The target was the Phage-Barnase-EndoU-ColicinE5/D-RelE like nuclease 3 domain-containing protein from the Patescibacteria group.

Target sequence: MGKFNFKDLDDFEKIKTGAENFYQSVGEIFCPYFQEKIPFNVKGLKHLKFKADQQARANQDQYARLKLLRLAPEVLKKSHTVQGIWETKKFEELKTNSKWKHILKDVKFYEFIAVLDNVRIKVIVKEVEGGQKHFWSVIPFWSIDKLTSKRILHSGDPEHD

Starting minibinder sequence: MKPRKLKLQSASGQIVEAYLAYKLEKNALLNLKDKDGEVTSIEVLDIKDGKIFVKSDSEGYKILN

Co-folded model of the target and the binder:
């Protein structure tokens, strides 16, 4: 696959539309590692386009992820193992009685790193305490640490992956 | 279910590992990382005599734990 070229914006919009239609068709995927269904819901779709609230991903980054998106259900459907489990505590916004609340909750990220059809891919599932696990991210997996010559499996910040 | 670390050794002596939350079974896809961060995905054909056998490797992986 060649490098993304900004002169191909019409092609990017076609890929984006196709990927979003595909995403909405996925629904829930039974994952053997969890022994439960994992939804591809609006939170995951938003995260494919934005690193954080009001911080859109660069088009090249979105493009790379959207090209891999079709493999993410297959990774979750087939995988019996994970390669990373991250736990943290984060304030999650909750609106109740028309008032904003920030409640500290346990947040877990599960990193599925797989090689399918000779493509290295990382798929992240997010779980907020009290909620259902859901698809969070898909990442191309190419980075090598120049100092150690080891492949970088974990960013240390899966929330923004 | 609490995940456990699965450790395997290839015929060449390479140590690979992953987290597994349920029992190891046939037809499972195992995504295994080594100390250098390289990942190999294997499909389990058989499990016997403390080894996992895969389609691409007749010698299999020795279960270390």
């Amino acid at each position: 696959m060649g490098k993304f070229n900004f002169k191909d914006l019409d092609d990017f919009e076609k890929i984006k539309t196709g990927a979003e239609n595909f995403y909405q068709s996925v629904g829930e995927i039974f994952c053997p590692y969890f022994q439960e269904k994992i939804p591809f819901n609006v939170k995951g779709l938003k995260h494919l386009k934005f690193k954080a609230d009001q911080q859109a991903r660069a088009n090249q980054d979105q493009y790379a992820r959207l090209k891999l998106l079709r493999l993410a259900p297959e990774v979750l459907k087939k995988s019996h193992t994970v390669q990373g489990i991250w736990e943290t505590k984060k304030f999650e916004e909750l609106k109740t009685n028309s008032k904003w609340k920030h409640i500290l909750k346990d947040v877990k990220f599960y990193e599925f790193i797989a090689v399918l059809d000779n493509v290295r891919i990382k798929v992240i599932v997010k779980e907020v305490e009290g909620g259902q696990k859901h698809f969070w991210s898909v990442i191309p997996f190419w980075s090598i640490d120049k100092l150690t010559s080891k492949r970088i499996l974990h960013s240390g910040d899966p929330e923004h992956d | 279910m609490k995940p456990r670390k699965l450790k395997l050794q290839s015929a060449s002596g390479q140590i690979v590992e992953a987290y597994l939350a349920y029992k190891l079974e046939k037809n499972a896809l195992l995504n295994l990382k080594d100390k250098d961060g390289e990942v190999t995905s294997i499909e389990v054909l058989d499990i016997k005599d403390g080894k996992i056998f895969v389609k691409s490797d007749s010698e299999g992986y020795k279960i270390l734990n």

Every structure and outcome below was a computational prediction, not a laboratory measurement.

## Variant 1: Ser41Asn

Binder Ser41, in strand 4, hydrogen-bonded to the backbone of target Val115. With asparagine there, predicted affinity fell sharply. The binder could not be placed reliably, so no new contacts could be read; perhaps the longer amide did not fit so near the target backbone.

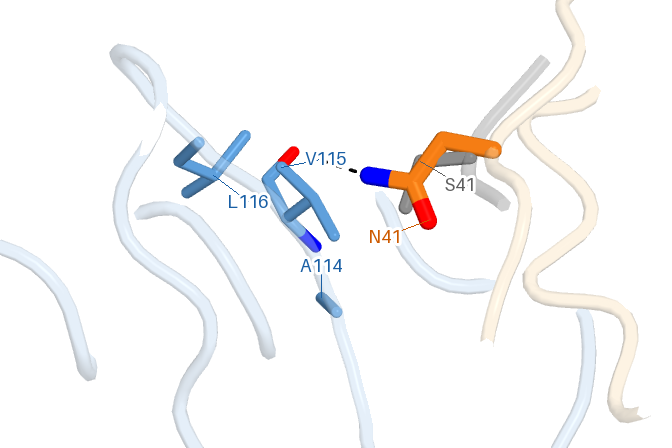
Ser41Asn near target Ala114, Val115 and Leu116, with the old side chain gray, the new one orange and target residues blue. In every panel, a dashed line is a polar contact in that particular model; the description keeps to bonds found in a majority of the models.

## Variant 2: Ala21Leu

Ala21, in a binder loop, rested against target Tyr33. Leucine raised computed binding, and this variant became the incumbent. Leu21 kept the same partner, while binder Lys33 lost its packing against target Gln83 and Leu153 and its hydrogen bond to His154. The larger aliphatic group probably covered the aromatic ring better.

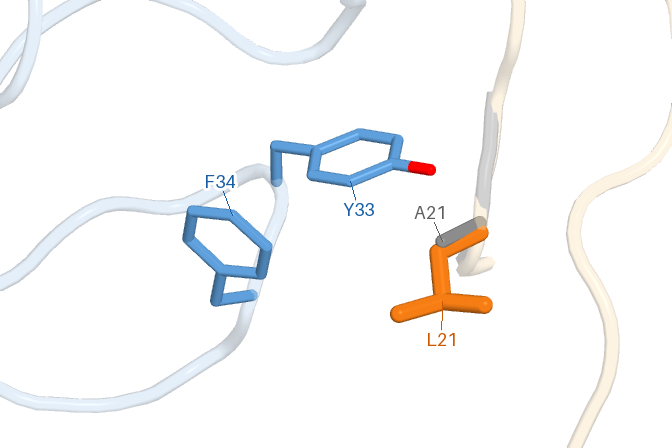
Ala21Leu beside target Tyr33 and Phe34.

## Variant 3: Leu21Tyr

The binder's new Leu21, lying against target Tyr33, was exchanged for tyrosine. The result was expected to be a much weaker binder. No dependable complex emerged, which suggested that a rigid ring with a polar tip suited this site poorly.

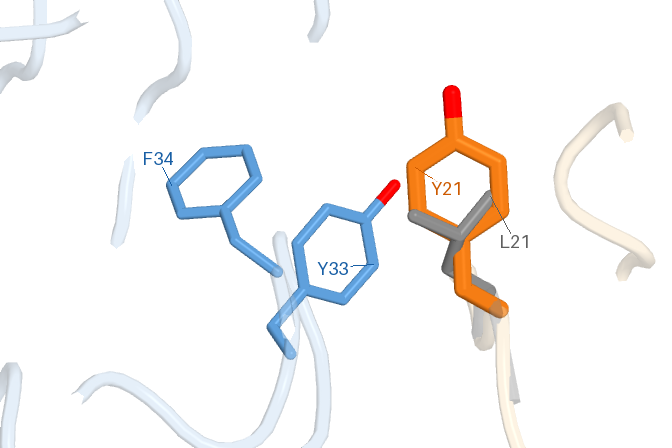
Leu21Tyr beside target Tyr33 and Phe34.

## Variant 4: Leu29Met

In binder strand 3, Leu29 touched target Lys78 and shared a backbone hydrogen bond with His80. Predicted affinity rose with methionine, which joined Leu21 in the incumbent. Met29 kept both contacts and also reached target Ser79, while binder Lys33 regained its packing against Gln83. A flexible, unbranched chain may have followed this surface more closely.

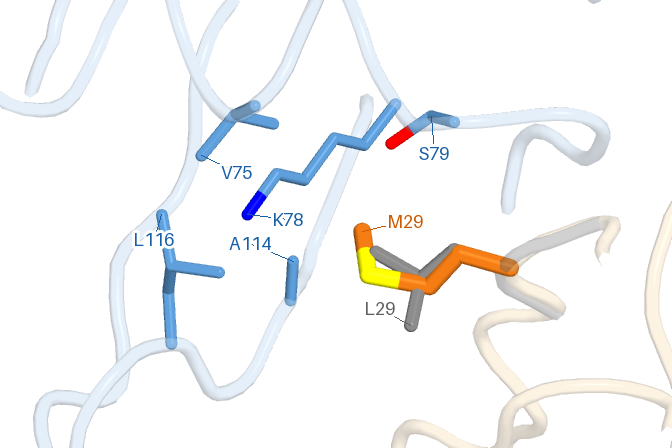
Leu29Met among target Val75, Lys78, Ser79, Ala114 and Leu116.

## Variant 5: Lys33Leu

Binder Lys33, also in strand 3, lay against target Gln83 and hydrogen-bonded to its backbone. Computed binding went up with leucine, and the mutation was carried forward. Leu33 touched target Gln83 and Ile113, and binder Val39 reached Val115. This nonpolar packing apparently outweighed the lost hydrogen bond and other lost contacts: binder Met29 with target Lys78, and binder Asn31 with Ser79 and Ile113.

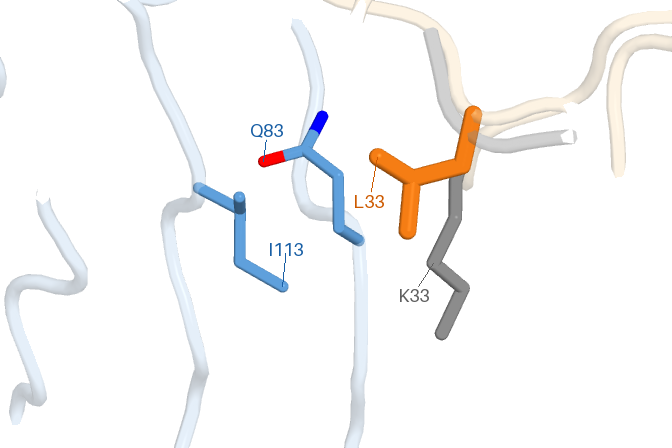
Lys33Leu with target Gln83 and Ile113.

## Variant 6: Leu21Tyr

Binder Leu21, still against target Tyr33, was again replaced by tyrosine, now alongside Met29 and Leu33. Predicted affinity dropped far below the incumbent's. The binder's placement was once more uncertain, suggesting a problem with tyrosine itself in either background.

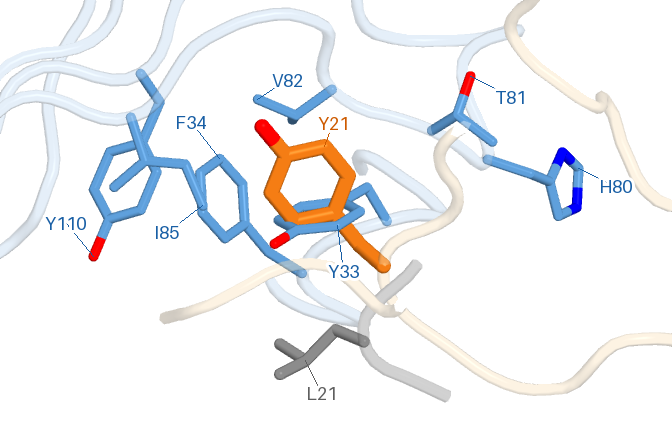
Leu21Tyr overlaid on the incumbent's pose, near target Tyr33, Phe34, His80 and Val82.

## Variant 7: Glu38Ser

Glu38, in binder strand 4, formed a salt bridge with target Arg120. Serine sent computed binding steeply down. Ser38 found no stable partner, and although some contacts appeared elsewhere, binder Tyr19 lost target Gly84 and binder Leu33 lost Ile113. Serine was probably too short to reach the arginine.

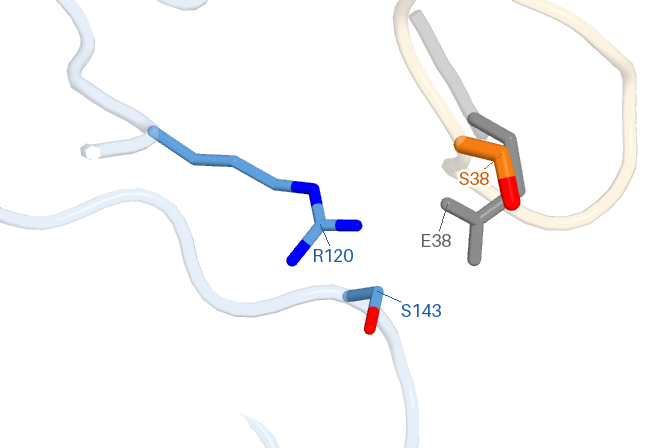
Glu38Ser with target Arg120 and Ser143.

## Variant 8: Tyr19Val

Binder Tyr19, in strand 2, paired its backbone with target Val82 and lay along Val82, Gln83, Gly84 and Ile85. The valine variant was expected to bind far more weakly. Val19 kept only the hydrogen bond and packing with Val82, and the binder shifted. Valine favors strands, but it seemingly could not replace the ring's broad surface.

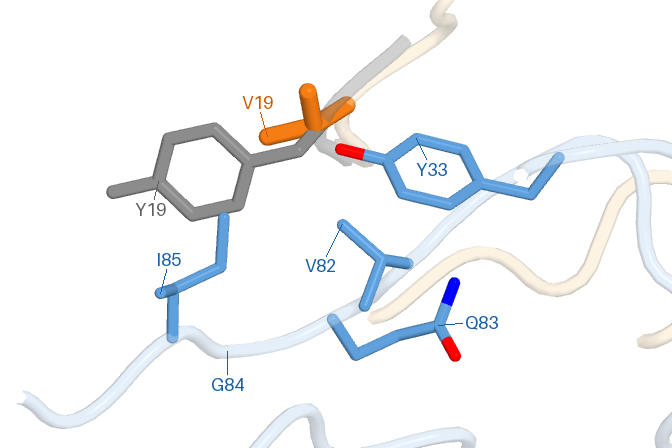
Tyr19Val with target Tyr33 and Val82 through Ile85.

## Variant 9: Asn31Ser

From strand 3, binder Asn31 made backbone hydrogen bonds to target Thr81 and Gln83 and touched Ala114. Shortening it to serine caused a large fall in predicted affinity. No trustworthy arrangement of the chains resulted. Serine could in principle make the same backbone bonds, so the asparagine side chain may have helped seat the strand.

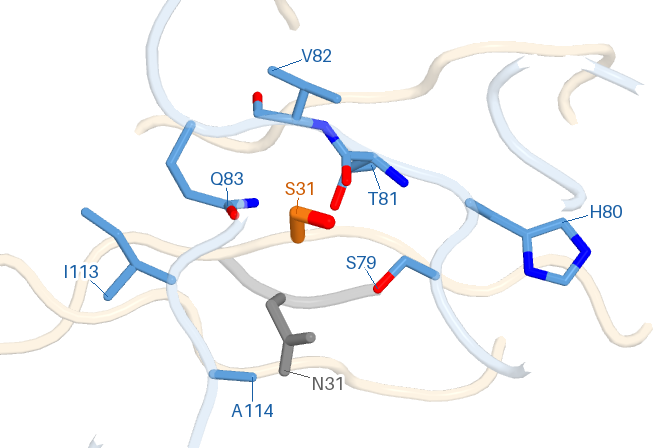
Asn31Ser overlaid on the incumbent's pose, near target Thr81, Gln83, Ile113 and Ala114.

## Variant 10: Val39Ile

Binder Val39, in strand 4, sat against target Val115, and isoleucine lengthened it by one carbon. Computed binding went down sharply. The binding geometry was unresolved, though so large an effect hinted at little spare room here.

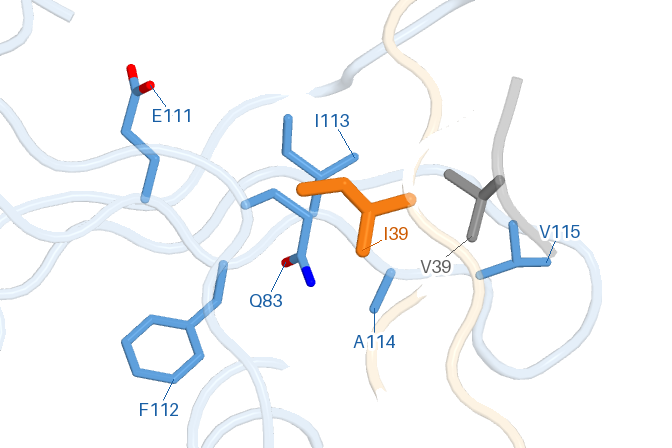
Val39Ile overlaid on the incumbent's pose, near target Gln83 and Glu111 through Val115.

## Variant 11: Tyr22Ala

The binder's loop residue Tyr22 leaned on target Phe34 and Gln35. Trimming it to alanine lowered predicted affinity greatly. Ala22 made no lasting contact, binder Pro3 left target Ile85, and binder Tyr19 lost Gln83 and Gly84. The ring probably helped anchor this whole side of the interface.

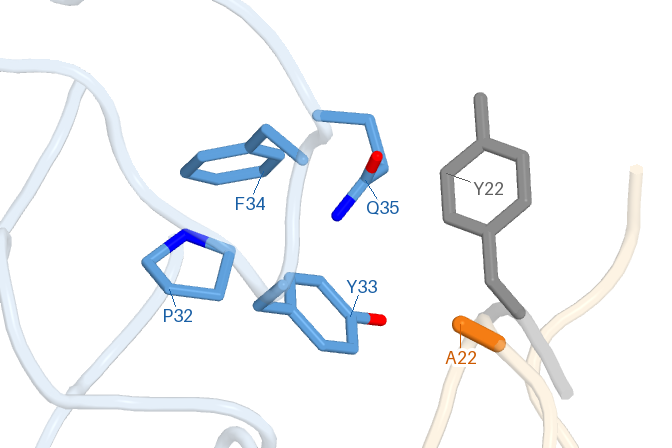
Tyr22Ala facing target Pro32, Tyr33, Phe34 and Gln35.

## Variant 12: Tyr19Arg

Arginine replaced binder Tyr19, which spanned target Val82 through Ile85. This was expected to be a far weaker binder than the incumbent. Like valine, arginine retained only the Val82 contacts, and the binder moved. Length alone apparently could not substitute for a flat aromatic face.

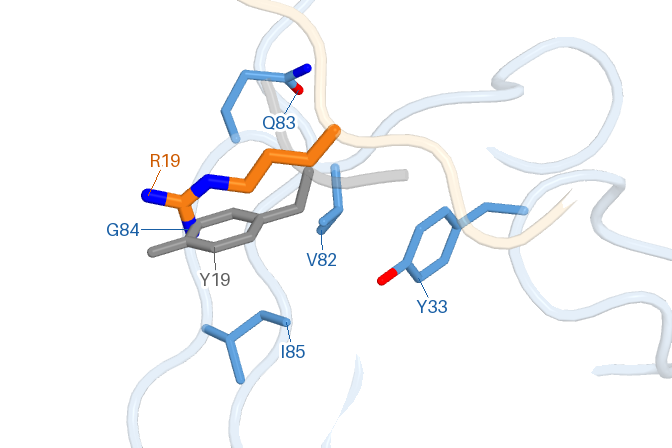
Tyr19Arg with target Tyr33 and Val82 through Ile85.

## Variant 13: Glu38Gln

Binder Glu38, the salt-bridge partner of target Arg120, became glutamine, similar in size but neutral. Predicted affinity was essentially unchanged, and the incumbent kept glutamate. Gln38 only grazed Arg120. Set beside the serine result, this suggested that side-chain length mattered more than charge.

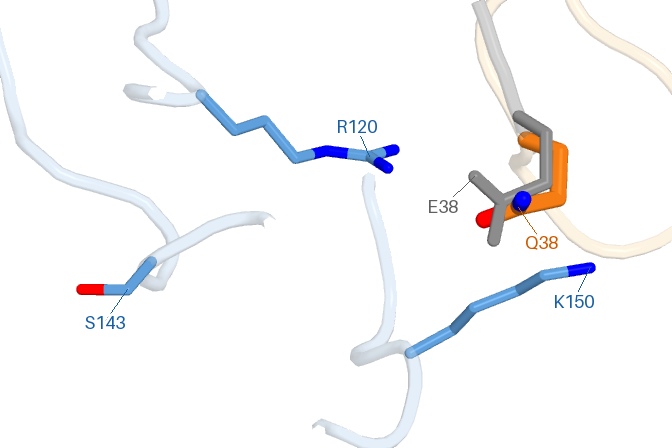
Glu38Gln with target Arg120, Ser143 and Lys150.

## Variant 14: Ala18Val

In binder strand 2, Ala18 contacted target Thr81. Computed binding fell a long way with valine. Val18 still touched Thr81, but contacts elsewhere were reshuffled: among the changes, binder Leu20 gained Thr81, while binder Tyr22 and Leu33 lost target Phe34 and Ile113, respectively. The branched side chain may have disturbed a close fit, though the contacts did not clearly explain so large a fall.

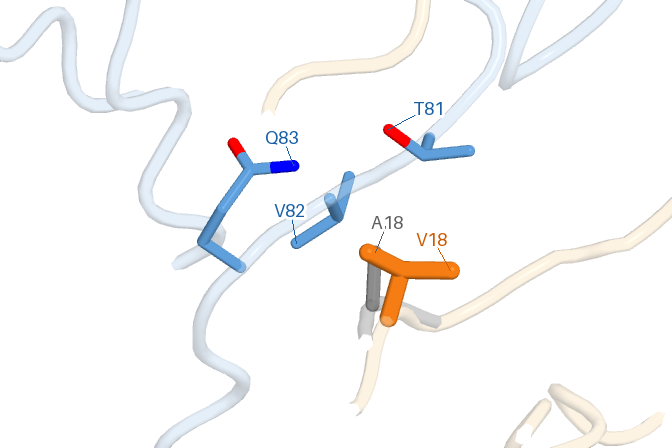
Ala18Val beside target Thr81, Val82 and Gln83.

## Variant 15: Leu21Gly

Glycine removed the side chain with which binder Leu21 touched target Tyr33. Predicted affinity fell. Gly21 formed a backbone hydrogen bond with target His80, which binder Leu20 and Glu25 also now contacted, but binder Pro3 and Tyr19 lost packing along target Gln83 to Ile85. The more flexible loop probably rearranged without making up for the missing leucine.

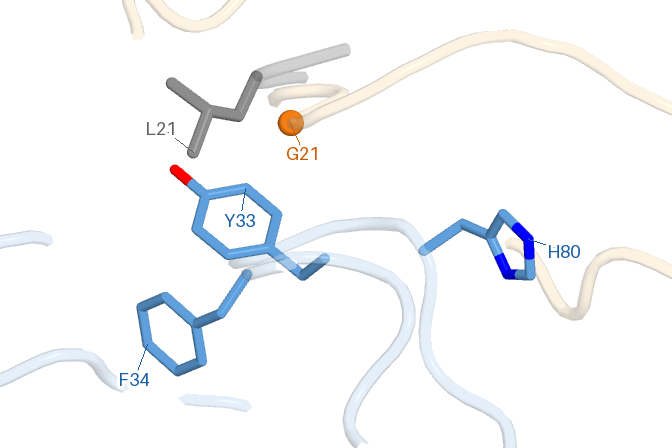
Leu21Gly with target Tyr33, Phe34 and His80.

## Variant 16: Ala28Val

Binder Ala28, in strand 3, rested on target His80. With valine, computed binding stayed about level, and the incumbent was retained. Val28 still touched His80, and binder Leu20 and Val39 gained target Thr81 and Ile113, respectively, but binder Met29 lost its backbone bond to His80. The gains and the loss may have cancelled.

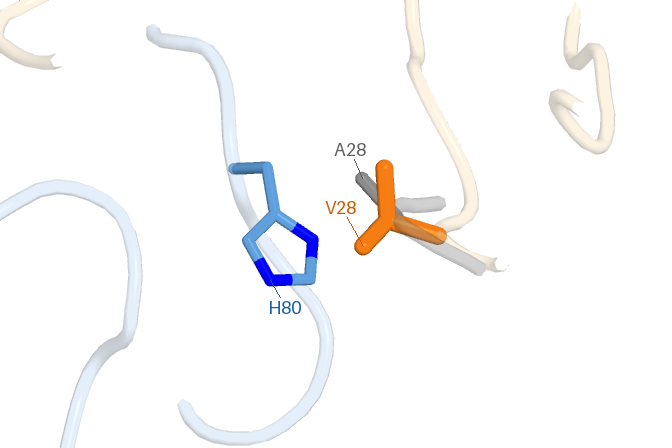
Ala28Val beside target His80.

## Variant 17: Glu25Asp

Glu25, in a binder loop, only brushed target Gln35, and aspartate kept its charge on a shorter chain. Predicted affinity fell steeply. The complex could not be modelled with confidence, and the faint original contact did not explain why.

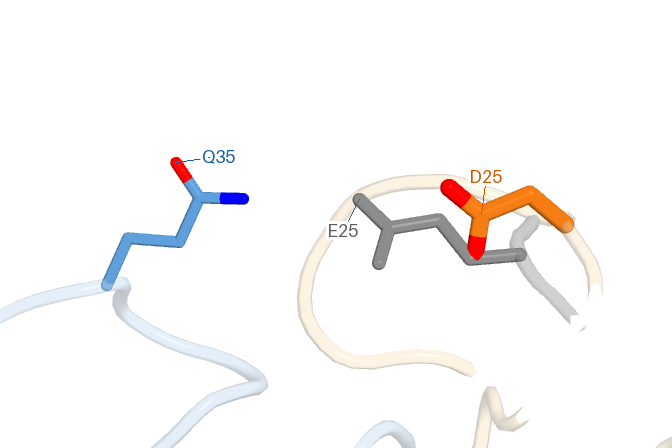
Glu25Asp overlaid on the incumbent's pose, near target Gln35.

## The final design

The best design was variant 5, carrying Ala21Leu/Leu29Met/Lys33Leu. It was expected to be a much stronger binder than the start, and its interface was predicted with confidence.

Final sequence: MKPRKLKLQSASGQIVEAYLLYKLEKNAMLNLLDKDGEVTSIEVLDIKDGKIFVKSDSEGYKILN

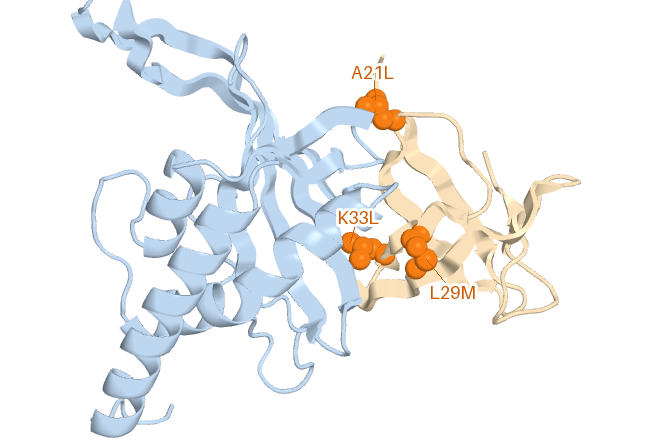
The whole final complex, with the target pale blue, the binder pale orange and the Ala21Leu/Leu29Met/Lys33Leu side chains as orange spheres.

## What the predictions favored

The predictions favored a binder whose strands gripped target His80 to Gln83 through backbone hydrogen bonds from positions 19, 29 and 31. The preferred side chains there were aromatic Tyr19, flexible Met29 and Asn31. Around them, binder Leu21 and Tyr22 covered target Tyr33 to Gln35, while aliphatic Leu33 and Val39 met target Ile113 and Val115. Facing target Arg120, binder position 38 did best with a long polar side chain, charged or neutral.

The predictions disfavored shrinking binder positions 21, 22, 25, 31 or 38, replacing Tyr19 with valine or arginine, and putting tyrosine at 21. They also argued against extra bulk at Ala18, Val39 and, in the starting design, Ser41, whereas position 28 tolerated either alanine or valine.